# Side-chain edits in a minibinder against a CRP-like cAMP-binding protein

The starting design is a 65-residue minibinder that lays its first helix along a largely hydrophobic surface of the target, a CRP-like cAMP-binding protein from Bacteroidota. Its second helix adds contacts alongside.

Target: MEKLQDIFSNIGIAEPDVAQILARFDTKTFAKNEYLLQAGQVATSIFFVERGSILLGQEVEDQSVTRHLAREGAFITCLDSFSRQAPTAEFLKATDPSIVHCIHQTDFAWAQQQFPAIATFFQQYIFQTLLKCQQRITDLISLDAKAYYKEIMQRSPDYIQHMPQYDLASYMGIEPQSLSRIRKES

Starting design: HFESDKERKKLIINVVFEVAMALLLIILLDYIAQGKTEEGREALKEAFEELNEERDKDIREVLSQ

Computed backbone of the complex, before any changes:
């Protein structure tokens, strides 16, 4: 829990309280391609990526849509399902061998109520996620695939280095063949 | 060589949906911090349902092209 401990310590929470919050997380490991959550299940937990990567995707009719990738140091869940405590149409899958820390929604609510710094942190975290998604919409609308690849390489080079070819192409909204041509030209 | 406009359109629809869900969760987090989680879910119930219906409609429209 080293990365998670650092986050909570850095927002000014005293060590005994950090330990109490961390005790509400359960550590789990996932093999490559193992699901953390499948469509039809309820997202009862938020996941923190200590090591590896987690893909958020959705099956729409006969096609898969990659929505998001969480790398080390990121929180991820199915936001709609978690918020409503209702079945998800989405899935969460490990794209690399992963170590994640999981907090159940009731323990999350407890932490939010008990520690004002935690409440502020997660509101700011979700707001920053919103801003990142807005930027991604702008990039998807205004950049061609080659320019978008360069933007990802500059801003988040670990995505280029660590995402499998298929997942990176899906993240970019292009076919794998198109990504292969862009990589050859770069 | 963007041959599949459908893939890009579906991705954009889902990222827009994610933005809307993040906004609703920010509002819900305020309820949760006050110990009013179920009140918050009830207050936002129709907004969550409408966003889900709109996303599903938009995806169906892309797939029907």
């Amino acid at each position: 829990m080293e990365k998670l401990q650092d986050i909570f310590s850095n927002i000014g929470i005293a060590e005994p309280d950090v330990a109490q919050i961390l005790a509400r997380f359960d550590t789990k490991t996932f093999a490559k391609n193992e699901y953390l959550l499948q469509a039809g299940q309820v997202a009862t937990s938020i996941f923190f990526v200590e090591r590896g990567s987690i893909l958020l995707g959705q099956e729409v009719e006969d096609q898969s849509v990659t929505r998001h990738l969480a790398r080390e140091g990121a929180f991820i869940t199915c936001l709609d399902s978690f918020s409503r405590q209702a079945p998800t149409a989405e899935f969460l899958k490990a794209t690399d061998p992963s170590i994640v820390h999981c907090i159940h929604q009731t323990d999350f609510a407890w932490a939010q109520q008990q520690f004002p710094a935690i409440a502020t942190f997660f509101q700011q975290y979700i707001f920053q996620t919103l801003l990142k998604c807005q930027q991604r919409i702008t990039d998807l609308i205004s950049l061609d695939a080659k320019a978008y690849y360069k933007e990802i390489m500059q801003r988040s080079p670990d995505y280029i280095q660590h995402m499998p070819q298929y997942d990176l192409a899906s993240y970019m909204g292009i076919e794998p063949q198109s990504l292969s041509r862009i990589r050859k030209e770069s | 060589h963007f041959e599949s406009d459908k893939e890009r359109k579906k991705l954009i629809i889902n990222v827009v949906f994610e933005v809307a869900m993040a906004l609703l969760l920010i509002i819900l987090l305020d309820y949760i911090a006050q110990g009013k989680t179920e009140e918050g879910r009830e207050a936002l119930k129709e907004a969550f349902e409408e966003l889900n219906e709109e996303r599903d409609k938009d995806i169906r429209e892309v797939l029907s092209q």

All structures and binding outcomes here are computed, with no affinity measurements behind them. Each candidate is compared with the template, the best design so far. Edits always refer to the binder.

## H1S and L11R

With H1S in the N-terminal loop and L11R in the first helix, the modelled interaction gets much weaker. Binder Leu11 packs against target Leu140 and Met172. Arginine instead hydrogen-bonds to target Ser170 and approaches Arg136, suggesting charge repulsion. Position 1 has no steady contact either way.

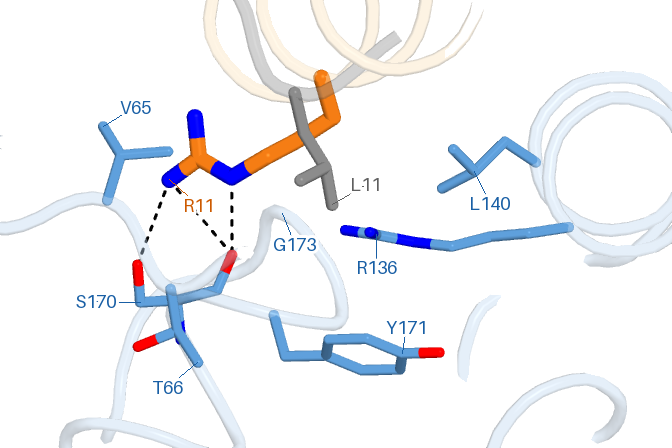
L11R near target Arg136, Leu140 and Ser170, with the old side chain gray, the new one orange and target residues blue. Each close-up shows one of several predicted models, with close polar atoms joined by dashes; the text counts only contacts that most of the models share.

## K10F and M21I

K10F and M21I, both in the first helix, strengthen the modelled interaction. Binder Phe10 trades lysine's hydrogen bond to target Gln63 for packing against Val60 and Gln63, while isoleucine keeps methionine's contacts with target Leu79 and Asp80. Added hydrophobic burial may help, though neither edit is isolated. This candidate becomes the template.

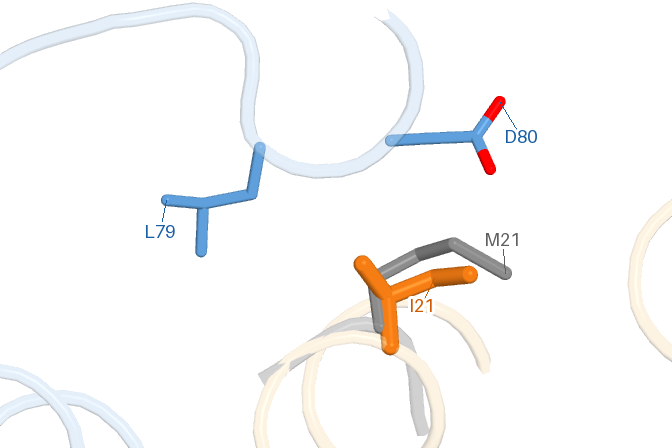
M21I beside target Leu79 and Asp80.

## R41Y and L63K

The second-helix pair R41Y and L63K makes binding far less likely, by the model. Binder Arg41 hydrogen-bonds to target Gln105 and the Ser83 backbone, which tyrosine only grazes. Losing these bonds probably outweighs the new salt bridge from binder Lys63 to target Glu61.

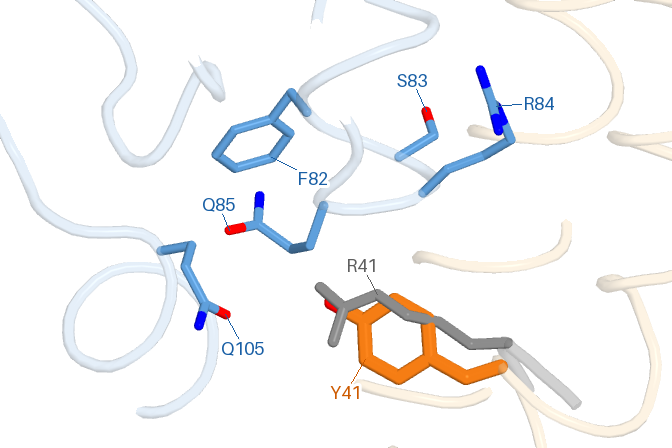
R41Y near target Ser83, Gln85 and Gln105.

## L11Y and V19R

L11Y and V19R in the first helix sharply weaken the modelled interaction. The model cannot place this binder reliably. The original side chains rest on target Leu140, Leu130 and Cys133, where added bulk or charge may fit poorly.

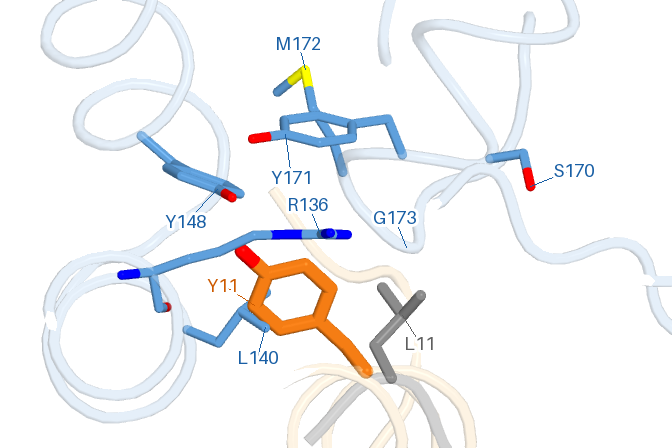
L11Y, laid onto the earlier design's pose, near target Arg136, Leu140 and Tyr171.

## E7N, L11V, D30G and L63M

Combining first-helix E7N, L11V and D30G with second-helix L63M leaves the modelled interaction about the same. Binder Asn7 replaces a like-charge approach to target Glu175 with a hydrogen bond, and the smaller Val11 still reaches target Leu140. Position 30 stays peripheral, and methionine at 63 shifts from target Glu61 to Gln63.

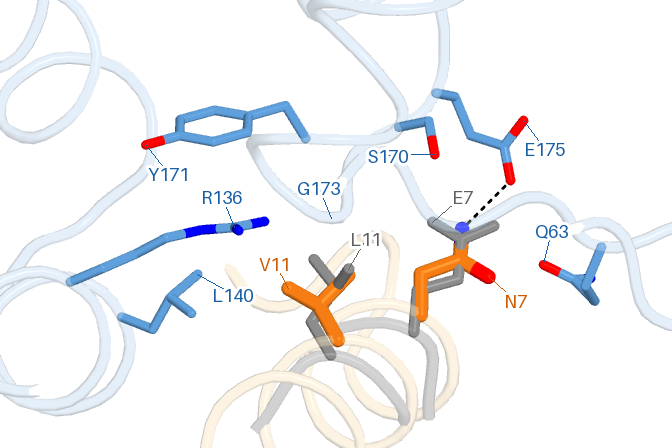
L11V and E7N near target Leu140, Gly173 and Glu175.

## L23Y and L63I

L23Y in the first helix and L63I in the second hardly change predicted binding. Tyrosine, like leucine, only brushes target Leu130, and isoleucine preserves the packing against target Glu61.

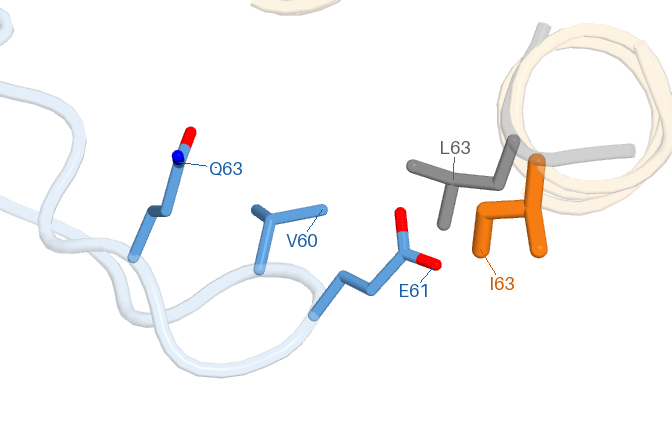
L63I beside target Val60, Glu61 and Gln63.

## F10K, I12V, L25M and N52H

With F10K, I12V and L25M in the first helix and N52H in the second, the candidate is about as likely to bind, by the model. Binder Met25 extends beyond target Ile126 to Leu79, Phe82 and Ser83. Binder His52 keeps the hydrogen bond to target Asp80 and adds one to Arg84. Losing phenylalanine's packing at position 10 may offset these gains, while valine at 12 retains target Leu140.

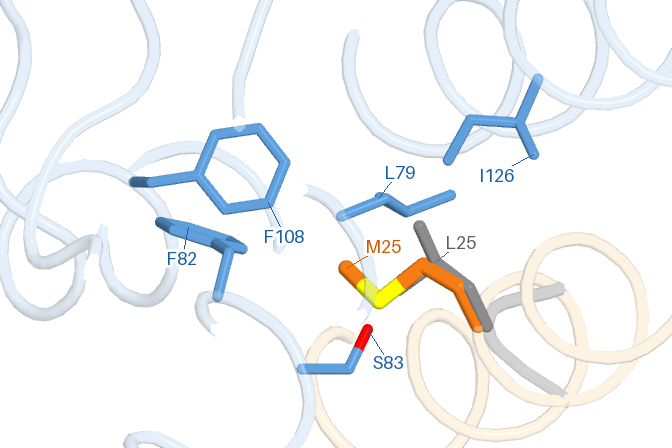
L25M among target Leu79, Phe82, Ser83 and Ile126.

## L11R, L29F, A33L and R41Q

First-helix L11R, L29F and A33L, together with second-helix R41Q, make the modelled interaction far weaker. The pose shifts, and binder Arg11 bonds to the target backbone around Leu140. Phenylalanine at 29 loses leucine's packing on target Phe108 and Phe122, glutamine at 41 loses arginine's hydrogen bonds, and leucine at 33 finds no steady partner. Any of these could contribute.

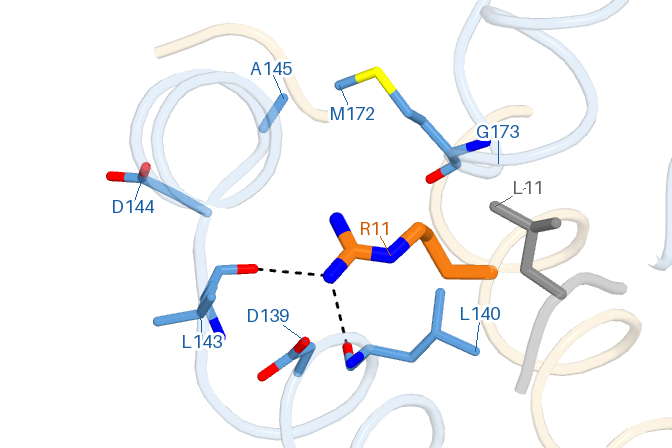
L11R near target Leu140, Leu143 and Met172, with the old binder laid onto the new pose.

## S4N, N14D, L25F and N52H

S4N in the loop, N14D and L25F in the first helix and N52H in the second make binding more likely, by the model. Binder Asp14 forms a salt bridge with target Arg67, while binder Glu18 loses its own. Phenylalanine at 25 reaches target Leu79 and Phe82 as well as Ile126, plausibly filling that hydrophobic site better than leucine. Binder His52 again bonds to target Asp80 and Arg84, and position 4 has no steady contact. The edits share the credit and all pass into the new template.

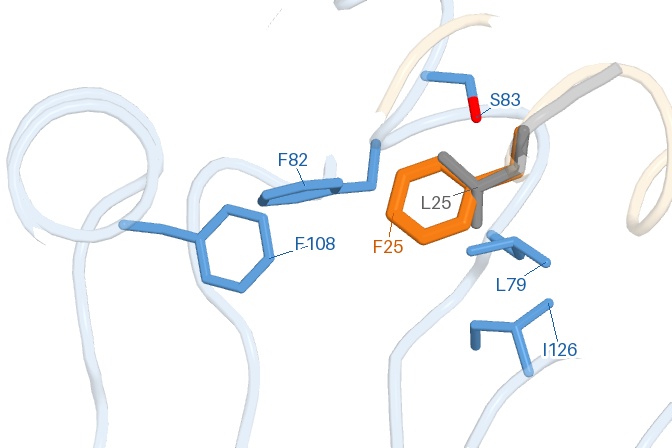
L25F among target Leu79, Phe82 and Ile126.

## L11Q and E18D

The modelled interaction holds roughly steady with L11Q and E18D in the first helix. Uncharged glutamine keeps the packing on target Leu140 and hydrogen-bonds to Arg136, so some polarity appears acceptable here. Aspartate exchanges glutamate's contacts with target His68 and Cys133 for a salt bridge to Arg67, near the like-charged Glu90.

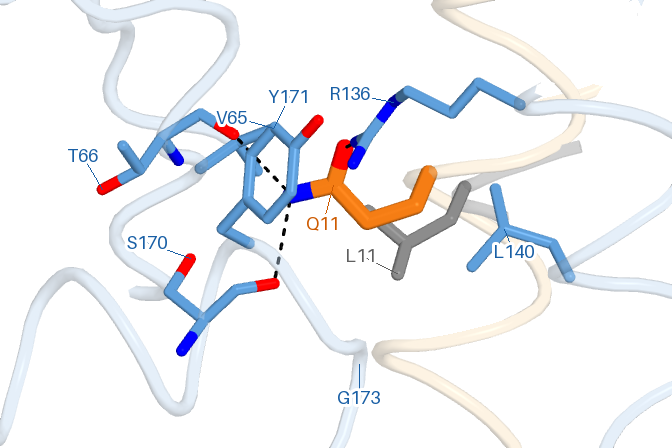
L11Q near target Thr66, Arg136, Leu140 and Ser170.

## L28S and F48W

L28S in the first helix and F48W in the second weaken the modelled interaction. Serine replaces packing on target Ser83 with a hydrogen bond. Tryptophan adds target Asp80 to its Ser83 and Arg84 contacts, but binder His52 stops packing there, possibly through crowding.

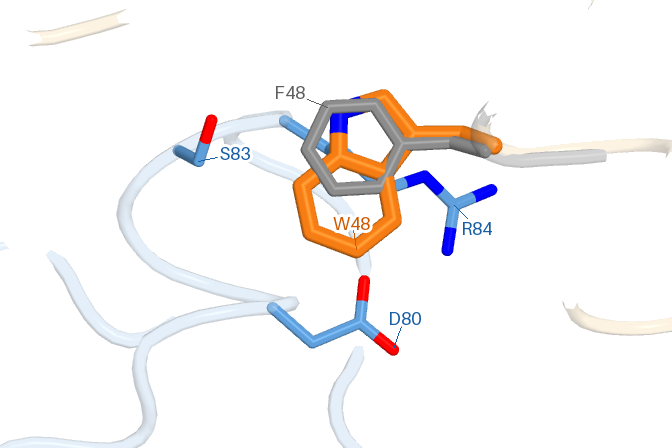
F48W beside target Asp80, Ser83 and Arg84.

## D14N, V15I, D30I and R41Y

Binding becomes less likely, by the model, with first-helix D14N, V15I and D30I plus second-helix R41Y. Positions 15 and 30 keep their surroundings. The likelier costs are position 14's salt bridge to target Arg67, although binder Glu18 regains one, and the hydrogen bonds of binder Arg41.

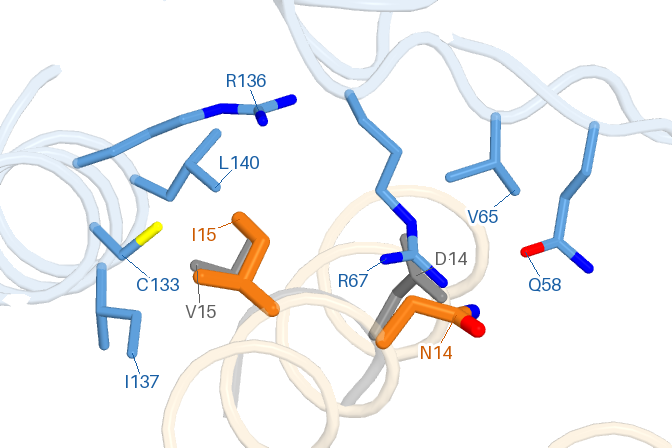
V15I and D14N near target Arg67, Cys133, Arg136 and Ile137.

## E3L and V15T

E3L in the loop and V15T in the first helix leave predicted binding essentially unchanged. Leucine gives up glutamate's bonds to target Ser178 and Arg181. Threonine, shaped like valine, keeps the packing on target Cys133, Arg136 and Ile137 and adds a hydrogen bond to Arg136.

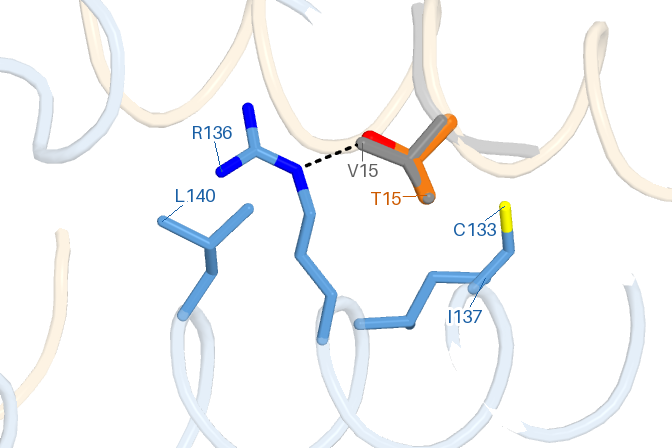
V15T beside target Cys133, Arg136 and Ile137.

## H1Y and F2I

The loop edits H1Y and F2I have little effect on the modelled interaction. Binder Tyr1 gains packing on target Arg181 and Ile182, while position 2 leaves target Leu140, Ala145 and Tyr148. These changes may cancel, or the terminus may matter little.

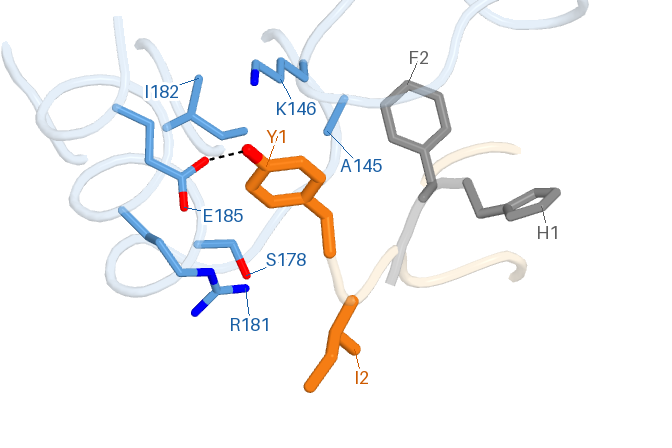
H1Y and F2I near target Ala145, Arg181 and Ile182, with the old binder laid onto the new pose.

## V19E, F25M, I26F and L29K

With V19E, F25M, I26F and L29K along the first helix, the modelled interaction gets much weaker. In that order, the positions lose packing on target Leu130, on Phe82 and Ile126, on Phe127, and on Phe108. Methionine at 25 was tolerated in an earlier combination, so placing charges at 19 and 29 against hydrophobic surface is a plausible cause.

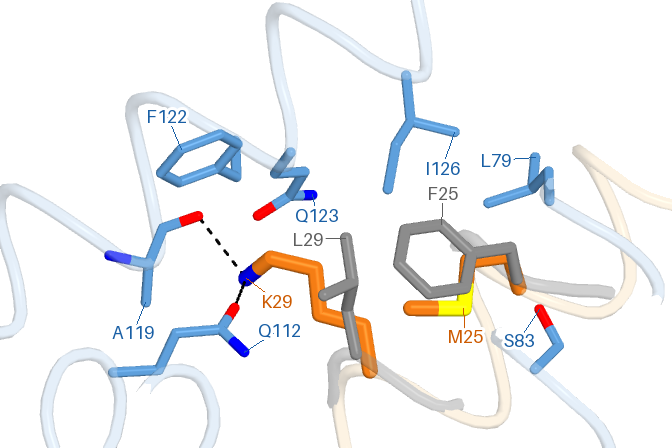
L29K and F25M near target Leu79, Phe122, Gln123 and Ile126.

## E3D and I26V

By the model, E3D in the loop and I26V in the first helix leave binding about as likely. Aspartate loses the bonds to target Ser178 and Arg181, which again seem dispensable. Valine loses target Phe127 but still packs on Ile126.

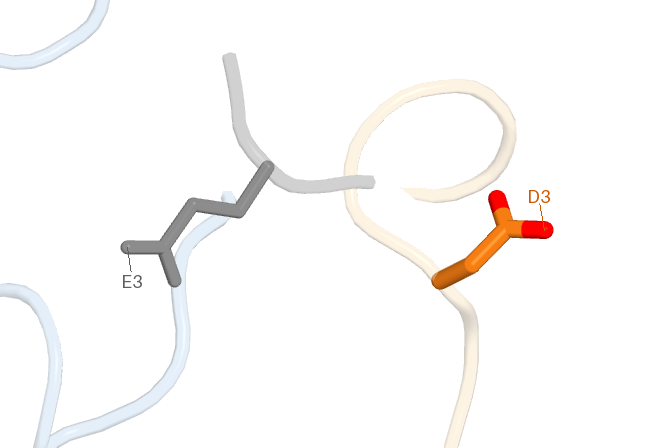
E3D, with the old binder laid onto the new pose and no target residue close enough to draw.

## L11R and R41Y

Pairing first-helix L11R with second-helix R41Y gives a weaker modelled interaction. Binder Arg11 packs on target Leu140 and bonds to Ser170 but again sits near the positive Arg136. Tyrosine packs on target Ser83 and Gln85 without arginine's hydrogen bonds. The two effects cannot be separated.

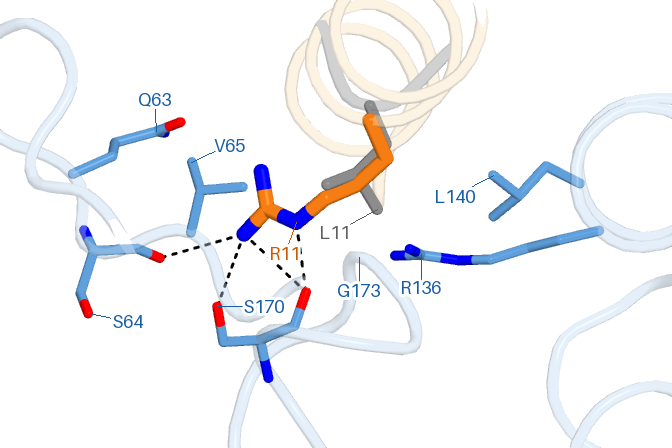
L11R near target Val65, Arg136, Leu140 and Ser170.

## L11E and F25E

L11E and F25E in the first helix leave the candidate far less likely to bind, by the model. Binder Glu11 gains a salt bridge with target Arg136. Binder Glu25 bonds to target Ser83 but loses Phe82 and puts a charge between Leu79 and Ile126, probably at a high desolvation cost.

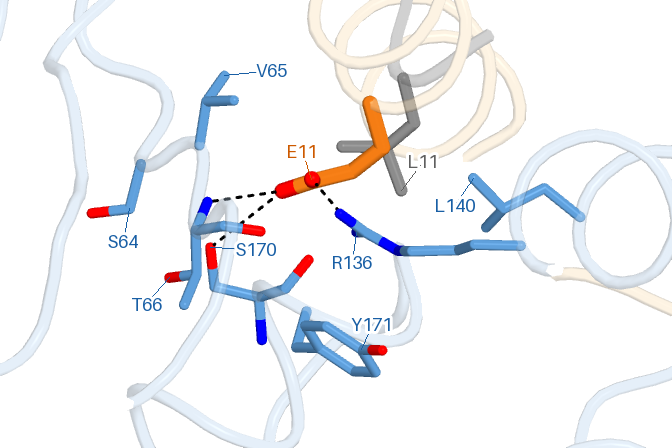
L11E near target Thr66, Arg136, Leu140 and Ser170.

## The resulting design

The best design carries S4N, K10F, N14D, M21I, L25F and N52H. Its modelled interaction is far stronger than the starting design's, and its interface is confidently predicted.

Final design: HFENDKERKFLIIDVVFEVAIALLFIILLDYIAQGKTEEGREALKEAFEELHEERDKDIREVLSQ

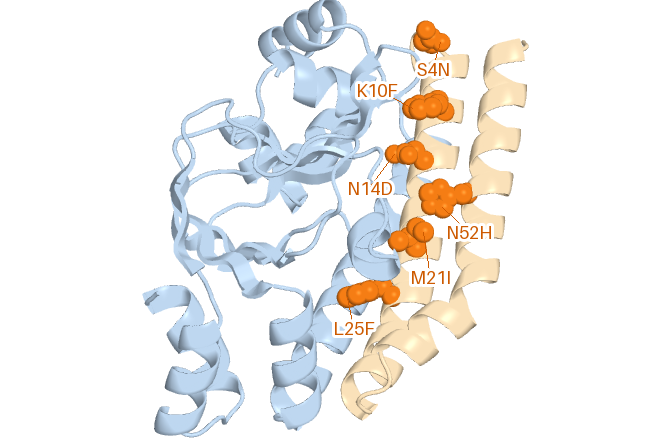
The whole final complex, with the target pale blue, the binder pale orange and side chains that differ from the start as orange spheres.

## What the predictions favor

The predictions favor a hydrophobic first-helix face at binder positions 19, 21, 25, 26 and 29. Phenylalanine suits position 25, against target Leu79, Phe82 and Ile126, and leucine suits 29, against Phe108 and Phe122. Phenylalanine at 10 covers target Val60. Position 11 accepts leucine, valine or glutamine beside target Leu140, and 15 accepts valine or threonine.

The favored polar contacts are binder Asp14 with target Arg67, binder His52 with target Asp80 and Arg84, and binder Arg41 with target Gln105 and the Ser83 backbone. The N-terminal loop and position 23 appear tolerant.

Because edits come in groups, individual effects remain inferences. The predictions argue against charges at 11, 19, 25 and 29, tyrosine at 11, replacing binder Arg41, and combining serine at 28 with tryptophan at 48.